Mutating a nanobody against a DinB family protein

The target is a DinB family protein from Actinomycetes: MLARDDVAVRPAPAVWSPLEYACHVRDVFVVFADRATLMLTEDGPRFADWDQDAAAIAGRYWEQDPHRVAEELAEQGSHLSAVFAAVPPQSWARTGLRSNGSSFTVDSLGRYLLHDVVHHVADVSG

The starting nanobody, numbered sequentially along its chain: EVQLVESGGGLVQPGGSLRLSCAASGFTVSNYVMAWFRQAPGKEREFVAESFRGGMLNYGASVVGRFTMSRDDSKNTVYLQMNSLRAEDTAVYYCAAQDPLSPSDLPDYWGQGTLVTVSS

The two are predicted to dock like this:
Amino acid sequence: MLARDDVAVRPAPAVWSPLEYACHVRDVFVVFADRATLMLTEDGPRFADWDQDAAAIAGRYWEQDPHRVAEELAEQGSHLSAVFAAVPPQSWARTGLRSNGSSFTVDSLGRYLLHDVVHHVADVSG
Amino acid sequence: EVQLVESGGGLVQPGGSLRLSCAASGFTVSNYVMAWFRQAPGKEREFVAESFRGGMLNYGASVVGRFTMSRDDSKNTVYLQMNSLRAEDTAVYYCAAQDPLSPSDLPDYWGQGTLVTVSS
Repeated sequence: MLARDDVAVRPAPAVWSPLEYACHVRDVFVVFADRATLMLTEDGPRFADWDQDAAAIAGRYWEQDPHRVAEELAEQGSHLSAVFAAVPPQSWARTGLRSNGSSFTVDSLGRYLLHDVVHHVADVSG
Repeated sequence: EVQLVESGGGLVQPGGSLRLSCAASGFTVSNYVMAWFRQAPGKEREFVAESFRGGMLNYGASVVGRFTMSRDDSKNTVYLQMNSLRAEDTAVYYCAAQDPLSPSDLPDYWGQGTLVTVSS
């Protein structure tokens, strides 16, 4: 995906380029790692909402280096995995509240990441 | 064009049951986190239920044990079975859809809503 010459070219004005999408996934991994860590260190934390469009603009995703983004994506994916690998057995039931009023446990967040997030990335990449 | 169309709302007595449906078009529900929200008059919108792509379900504290969400991917439709209804459940019920890669807590798509009135 990121090795193509046209990786920064949007297919349409409202559709992210491959580069912008990769930056998005990298930053999604950061957000979920931060949320998981917060659930492990605080009792019932409330997560701040995250605006993906504002983040893309503030980070100037379209200008980022594709090779650097590929490295960062792998690094953040590995970090997220390490956070879950280190969860103590008694901590899987710890909770966190999303700004929309729904809640996760550490366990349900991990299952969401595996089934909804990772599979979605594989589907669109594949 | 993405559309979510709720149906099945109406007037029901306390203790009764009602089943809401949400038919989706323009996208495939199996690829999205699907959710129900409700808004009572004069109140902020409240989370009711969500169904994750992997089959995991999550419910708001005010409805857990009474409401059951399901999805039928072959019909591109989600449902909300509401049992043991109370006056406090009176609201407009909205179907919503969110891209699983969005950590934003605001859904990407919303339906027009269907009114549920619980009154004796």

Every structure and binding effect here is a computer prediction, not a measurement.

What happens with P103V, in the binder's CDR3?

Result: Predicted binding is improved, and this mutant becomes the running best. Pro103 lay against target Val28, Val31 and Trp50, with a backbone hydrogen bond to Arg35. Valine keeps the Val28 and Trp50 contacts, while its backbone bonds to target Gln52. It may suit this nonpolar patch while freeing the backbone from proline's ring.

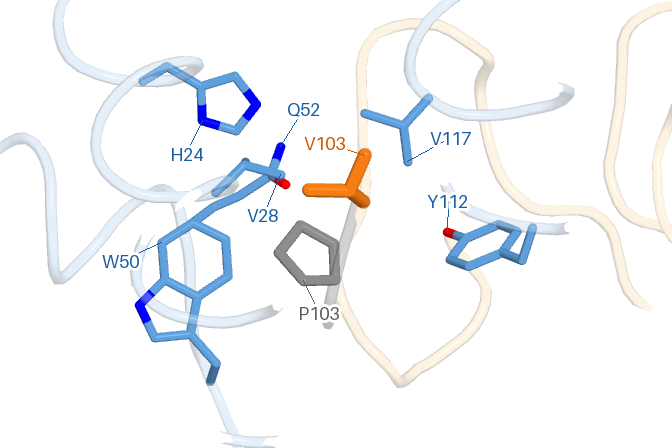
P103V near target Val28, Trp50 and Gln52, with the old binder laid onto the new pose (old side chain gray, new orange, target residues blue). In every panel, a dashed line is a polar contact in that particular model; a bond that most other predictions lack is treated as absent in the text.

How does the CDR3 pair S102G + D105N fare?

Result: It ranks worse and is dropped. Binder Asp105 formed salt bridges with target Arg35 and Arg98, whereas neutral asparagine offers hydrogen bonds to Asp49, Arg98 and Ser99. Position 102 only grazes the target either way. The lost charge may matter, but the two effects cannot be separated.

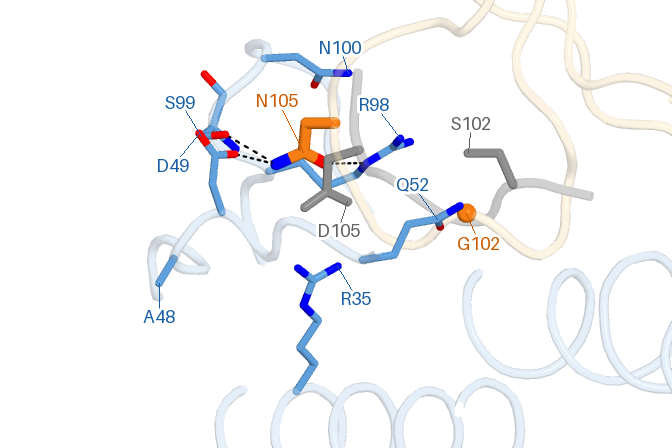
S102G + D105N, with target Arg35, Asp49, Gln52 and Arg98.

What does E50G + P100Y do, spanning CDR2 and CDR3?

Result: Computed binding goes down sharply, so the running best stays. Binder Glu50 had a salt bridge to target Arg98 and a hydrogen bond to target Ser102, and Pro100 rested on target His120. The mutant cannot be placed reliably. Removing the acid, adding a bulky ring, or both could be responsible.

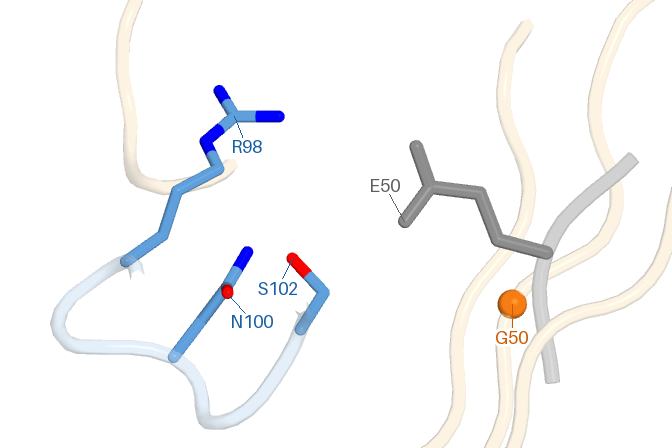
E50G, with target Arg98, Asn100 and Ser102.

What follows from L101R in CDR3?

Result: The mutation is predicted to be helpful and is kept. Arginine retains the backbone hydrogen bond to target Gln52 but gives up leucine's contacts with His120 and Val124. Nearby, binder Ser104 and Leu106 gain contacts with target Asp49, and Asp105 settles against target Arg98. The benefit may therefore come from how the whole loop sits.

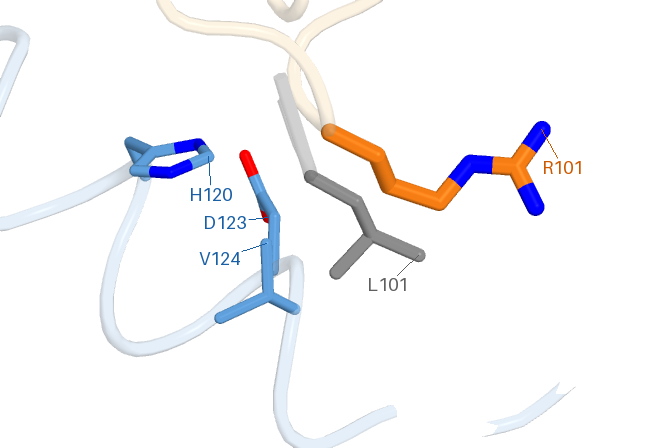
L101R, with target His120, Asp123 and Val124.

What about S102G on its own?

Result: Predicted binding is weaker, and serine stays. Both residues only brush the target, near Gln52. Elsewhere, binder Arg53 switches its salt bridge from target Asp123 to Asp116, and Met56 leaves target Tyr112. The local contacts do not explain the loss, though glycine may make CDR3 too flexible.

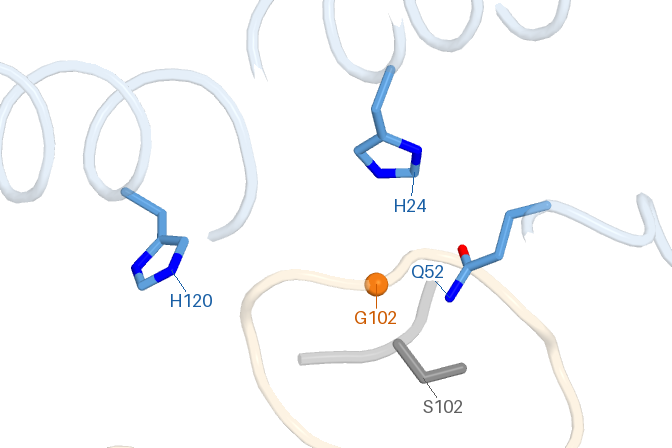
S102G, with target His24, Gln52 and His120.

How does F52D, in CDR2, compare with the running best?

Result: It ranks far worse and is discarded. Binder Phe52 nestled against target Arg98, Phe104 and Tyr112, and no dependable complex emerges with aspartate. A small, charged side chain probably cannot replace a ring on this largely aromatic surface.

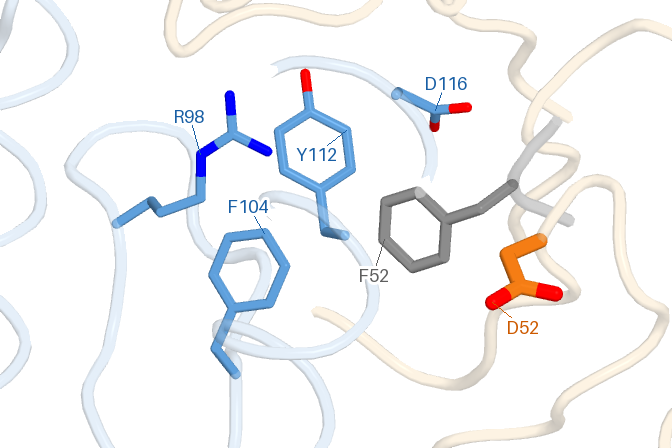
F52D, with target Arg98, Phe104, Tyr112 and Asp116.

What is the effect of R101L + L106D in CDR3?

Result: Predicted binding is reduced, and neither mutation is kept. Leu101 returns to target His120. Binder Leu106 had touched target Asp49 and Asn100, but aspartate puts a negative charge beside Asp49, which also loses its hydrogen bond to binder Ser104. Undoing the helpful L101R could account for the decline, so any added cost of repulsion is uncertain.

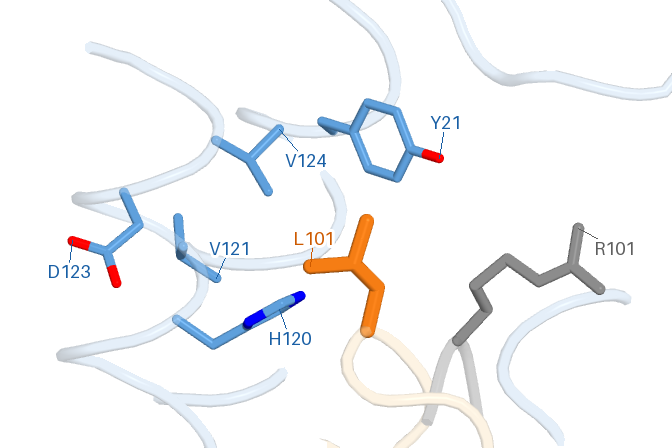
R101L, with target Tyr21, His120 and Val124.

What if CDR2 carries F52W?

Result: This is predicted to be very harmful, and Phe52 stays. The mutant has no trustworthy binding position. Tryptophan is aromatic but larger, so with aspartate also faring badly, the space by target Phe104 and Tyr112 seems to favor a nonpolar group of phenylalanine's size.

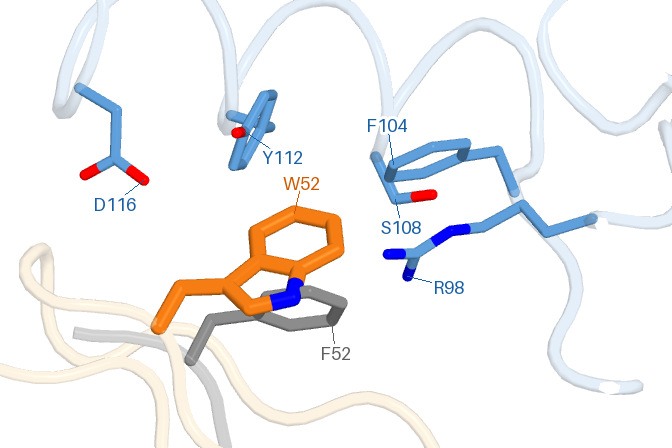
F52W, with target Arg98, Phe104 and Tyr112.

Where does E50Q + M56H + R101G rank?

Result: It ranks far worse and is set aside. Binder Glu50 had paired with target Arg98, Met56 in CDR2 had lain along target Ser108, Arg111 and Tyr112, and the Arg101 backbone had bonded to target Gln52. The new arrangement is too uncertain to read. Glutamine cannot form the salt bridge, but any of the three mutations could contribute.

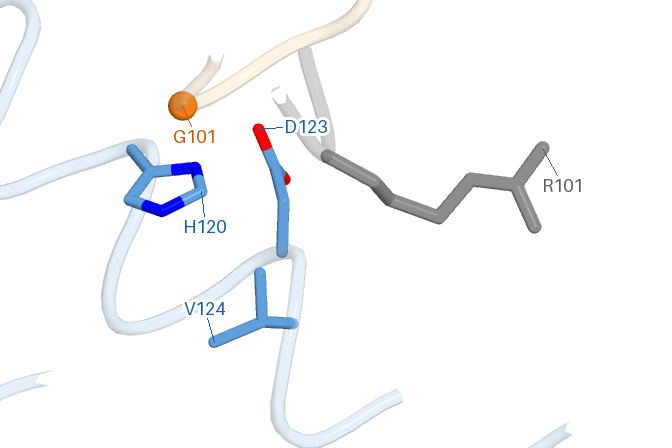
R101G near target His120, Asp123 and Val124, with the mutant laid onto the earlier design's pose.

What comes of R53L + N58L in CDR2?

Result: Computed binding goes up, giving a new running best. Position 53 loses its salt bridge to target Asp123 but keeps its backbone hydrogen bond to Asp116. Position 58 trades hydrogen bonds with target Ser102 and Ser103 for nonpolar contact with Phe104, and binder Arg101 now meets target Tyr21. Covering Phe104 is a plausible gain, although neither leucine is tested alone.

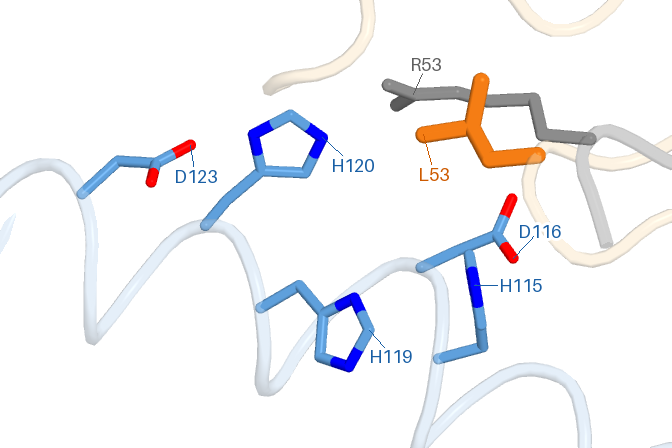
R53L, with target Asp116, His119 and Asp123.

How does CDR3 respond to V103P?

Result: Predicted binding is weaker, so valine remains. Proline still touches target Val28 and Trp50 but loses Phe32 and the backbone hydrogen bond to Gln52. Proline has no backbone NH to donate, which may explain why valine is preferred in both designs where they are compared.

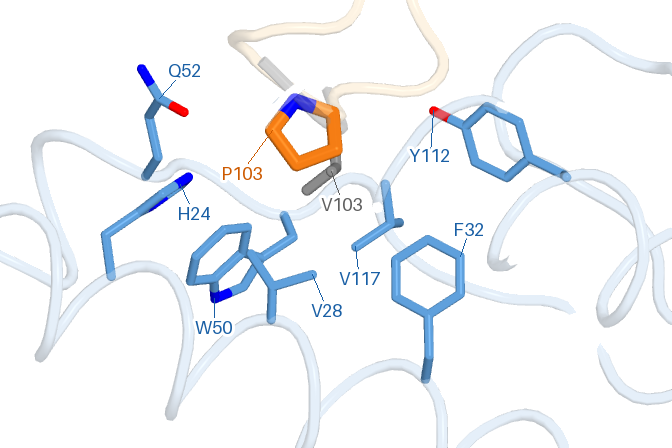
V103P, with target Val28, Phe32, Trp50 and Gln52.

What happens when CDR2 and CDR3 take G54I + P100H?

Result: The mutant ranks worse and is not carried forward. Ile54 leans on target Arg111 and His115 in place of glycine's backbone hydrogen bond to His115, and neighboring binder Leu53 loses its hold on target Asp116. His100 only skims target His120, where proline made closer contact. A side chain at 54 may displace the CDR2 backbone, but either mutation could be at fault.

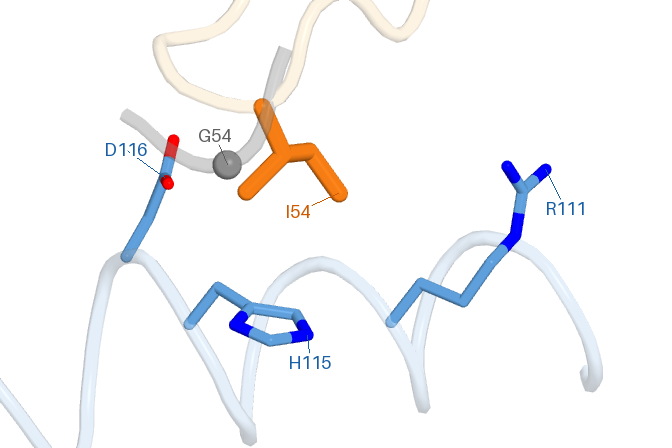
G54I, with target Arg111, His115 and Asp116.

And what of F52W + P100Y?

Result: Predicted binding is greatly reduced, leaving the running best unchanged. Trp52 keeps target Tyr112 but loses phenylalanine's contacts with Phe104 and Asp116. Tyr100 reaches target His119 and Asp123 instead of His120, with a hydrogen bond to Asp123. Since F52W alone ranks far worse, it is a likely cause, and tyrosine's new contacts do not rescue it.

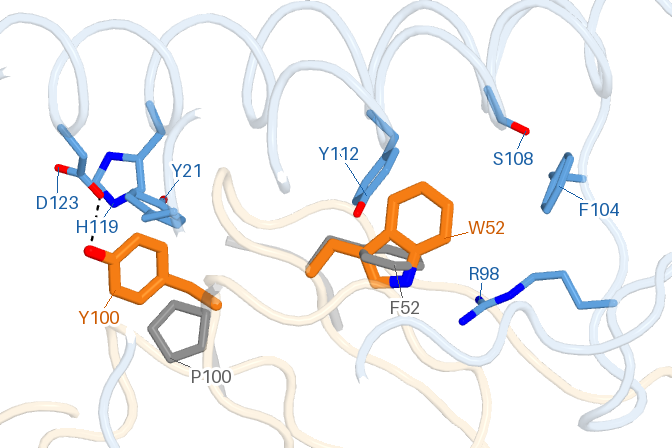
F52W + P100Y, with target Phe104, Tyr112, His119 and Asp123.

What does R101L + S102I + D105Y do in CDR3?

Result: Computed binding goes down steeply, and none of the three is kept. Binder Arg101 lay against target Tyr21 with a backbone hydrogen bond to His24, and binder Ser102 bonded to target Gln52. Binder Asp105 had a salt bridge to target Arg98 and hydrogen bonds to Asp49, Ser99 and Asn100. The mutant's placement is too doubtful to show new contacts. A bulky, uncharged tyrosine may break up the polar network around 105, but its effect cannot be separated from those of the other two mutations.

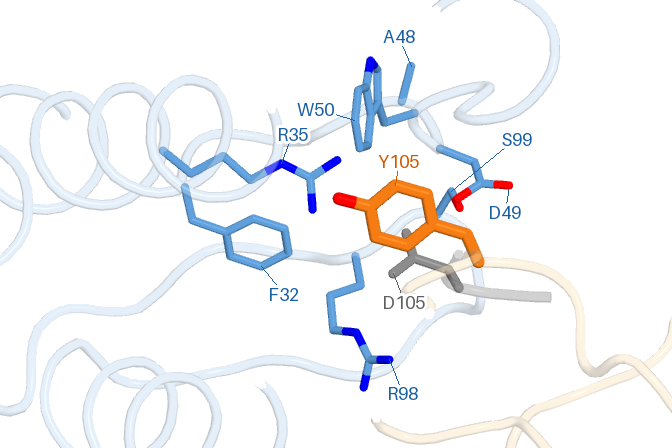
D105Y near target Arg35, Asp49, Arg98 and Ser99, with the mutant laid onto the earlier design's pose.

How does V33N + M56L + L106I fare, with a mutation in each CDR?

Result: Predicted binding is stronger, and all three are kept. Before and after, binder position 33 hardly reaches target Asp116, and position 106 hardly reaches target Asp49. Leu56 keeps methionine's contacts with target Phe104, Ser108 and Tyr112 but not Arg111, while binder Ser104 gains a backbone hydrogen bond to target Gln52. These small shifts do not clearly explain the gain or single out a mutation.

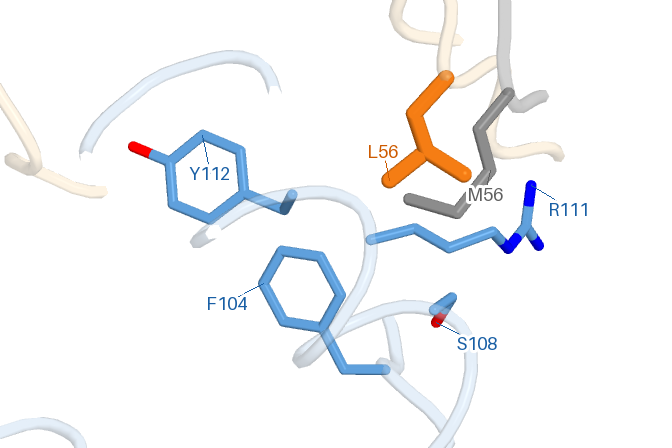
M56L, with target Phe104, Ser108, Arg111 and Tyr112.

The overall best carries V33N + R53L + M56L + N58L + L101R + P103V + L106I. It ranks far better than the start, and its interface is predicted with confidence. Its sequence is: EVQLVESGGGLVQPGGSLRLSCAASGFTVSNYNMAWFRQAPGKEREFVAESFLGGLLLYGASVVGRFTMSRDDSKNTVYLQMNSLRAEDTAVYYCAAQDPRSVSDIPDYWGQGTLVTVSS

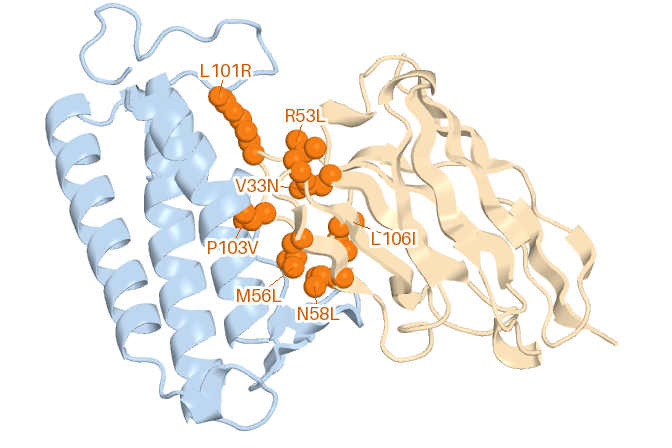
The whole final complex, with the target pale blue, the binder pale orange and the side chains that differ from the start as orange spheres.

Against this target, the predictions favor a nonpolar CDR2 face over target Phe104 and Tyr112, made of binder Phe52 with leucines at 56 and 58. Beside it, the backbone of Leu53 and Gly54 hydrogen bonds to target Asp116, and a salt bridge from position 53 is dispensable. The predictions also appear to favor acids at binder positions 50 and 105, both paired with target Arg98, although these are only mutated alongside other residues. Framework Phe37 and Phe47, never varied, rest on target Asn100 and Ser102.

In CDR3, the predictions favor valine at 103, with its side chain on target Val28, Phe32 and Trp50 and its backbone bonded to Gln52. They prefer arginine to leucine at 101, by target Tyr21, and serine at 102, by target Gln52. They argue against aspartate or tryptophan at 52, glycine at 102 and proline at 103. Less certainly, because the evidence comes from combined mutations, they discourage removing either acid, adding bulk at 54 or 100, and placing a negative charge at 106 beside target Asp49.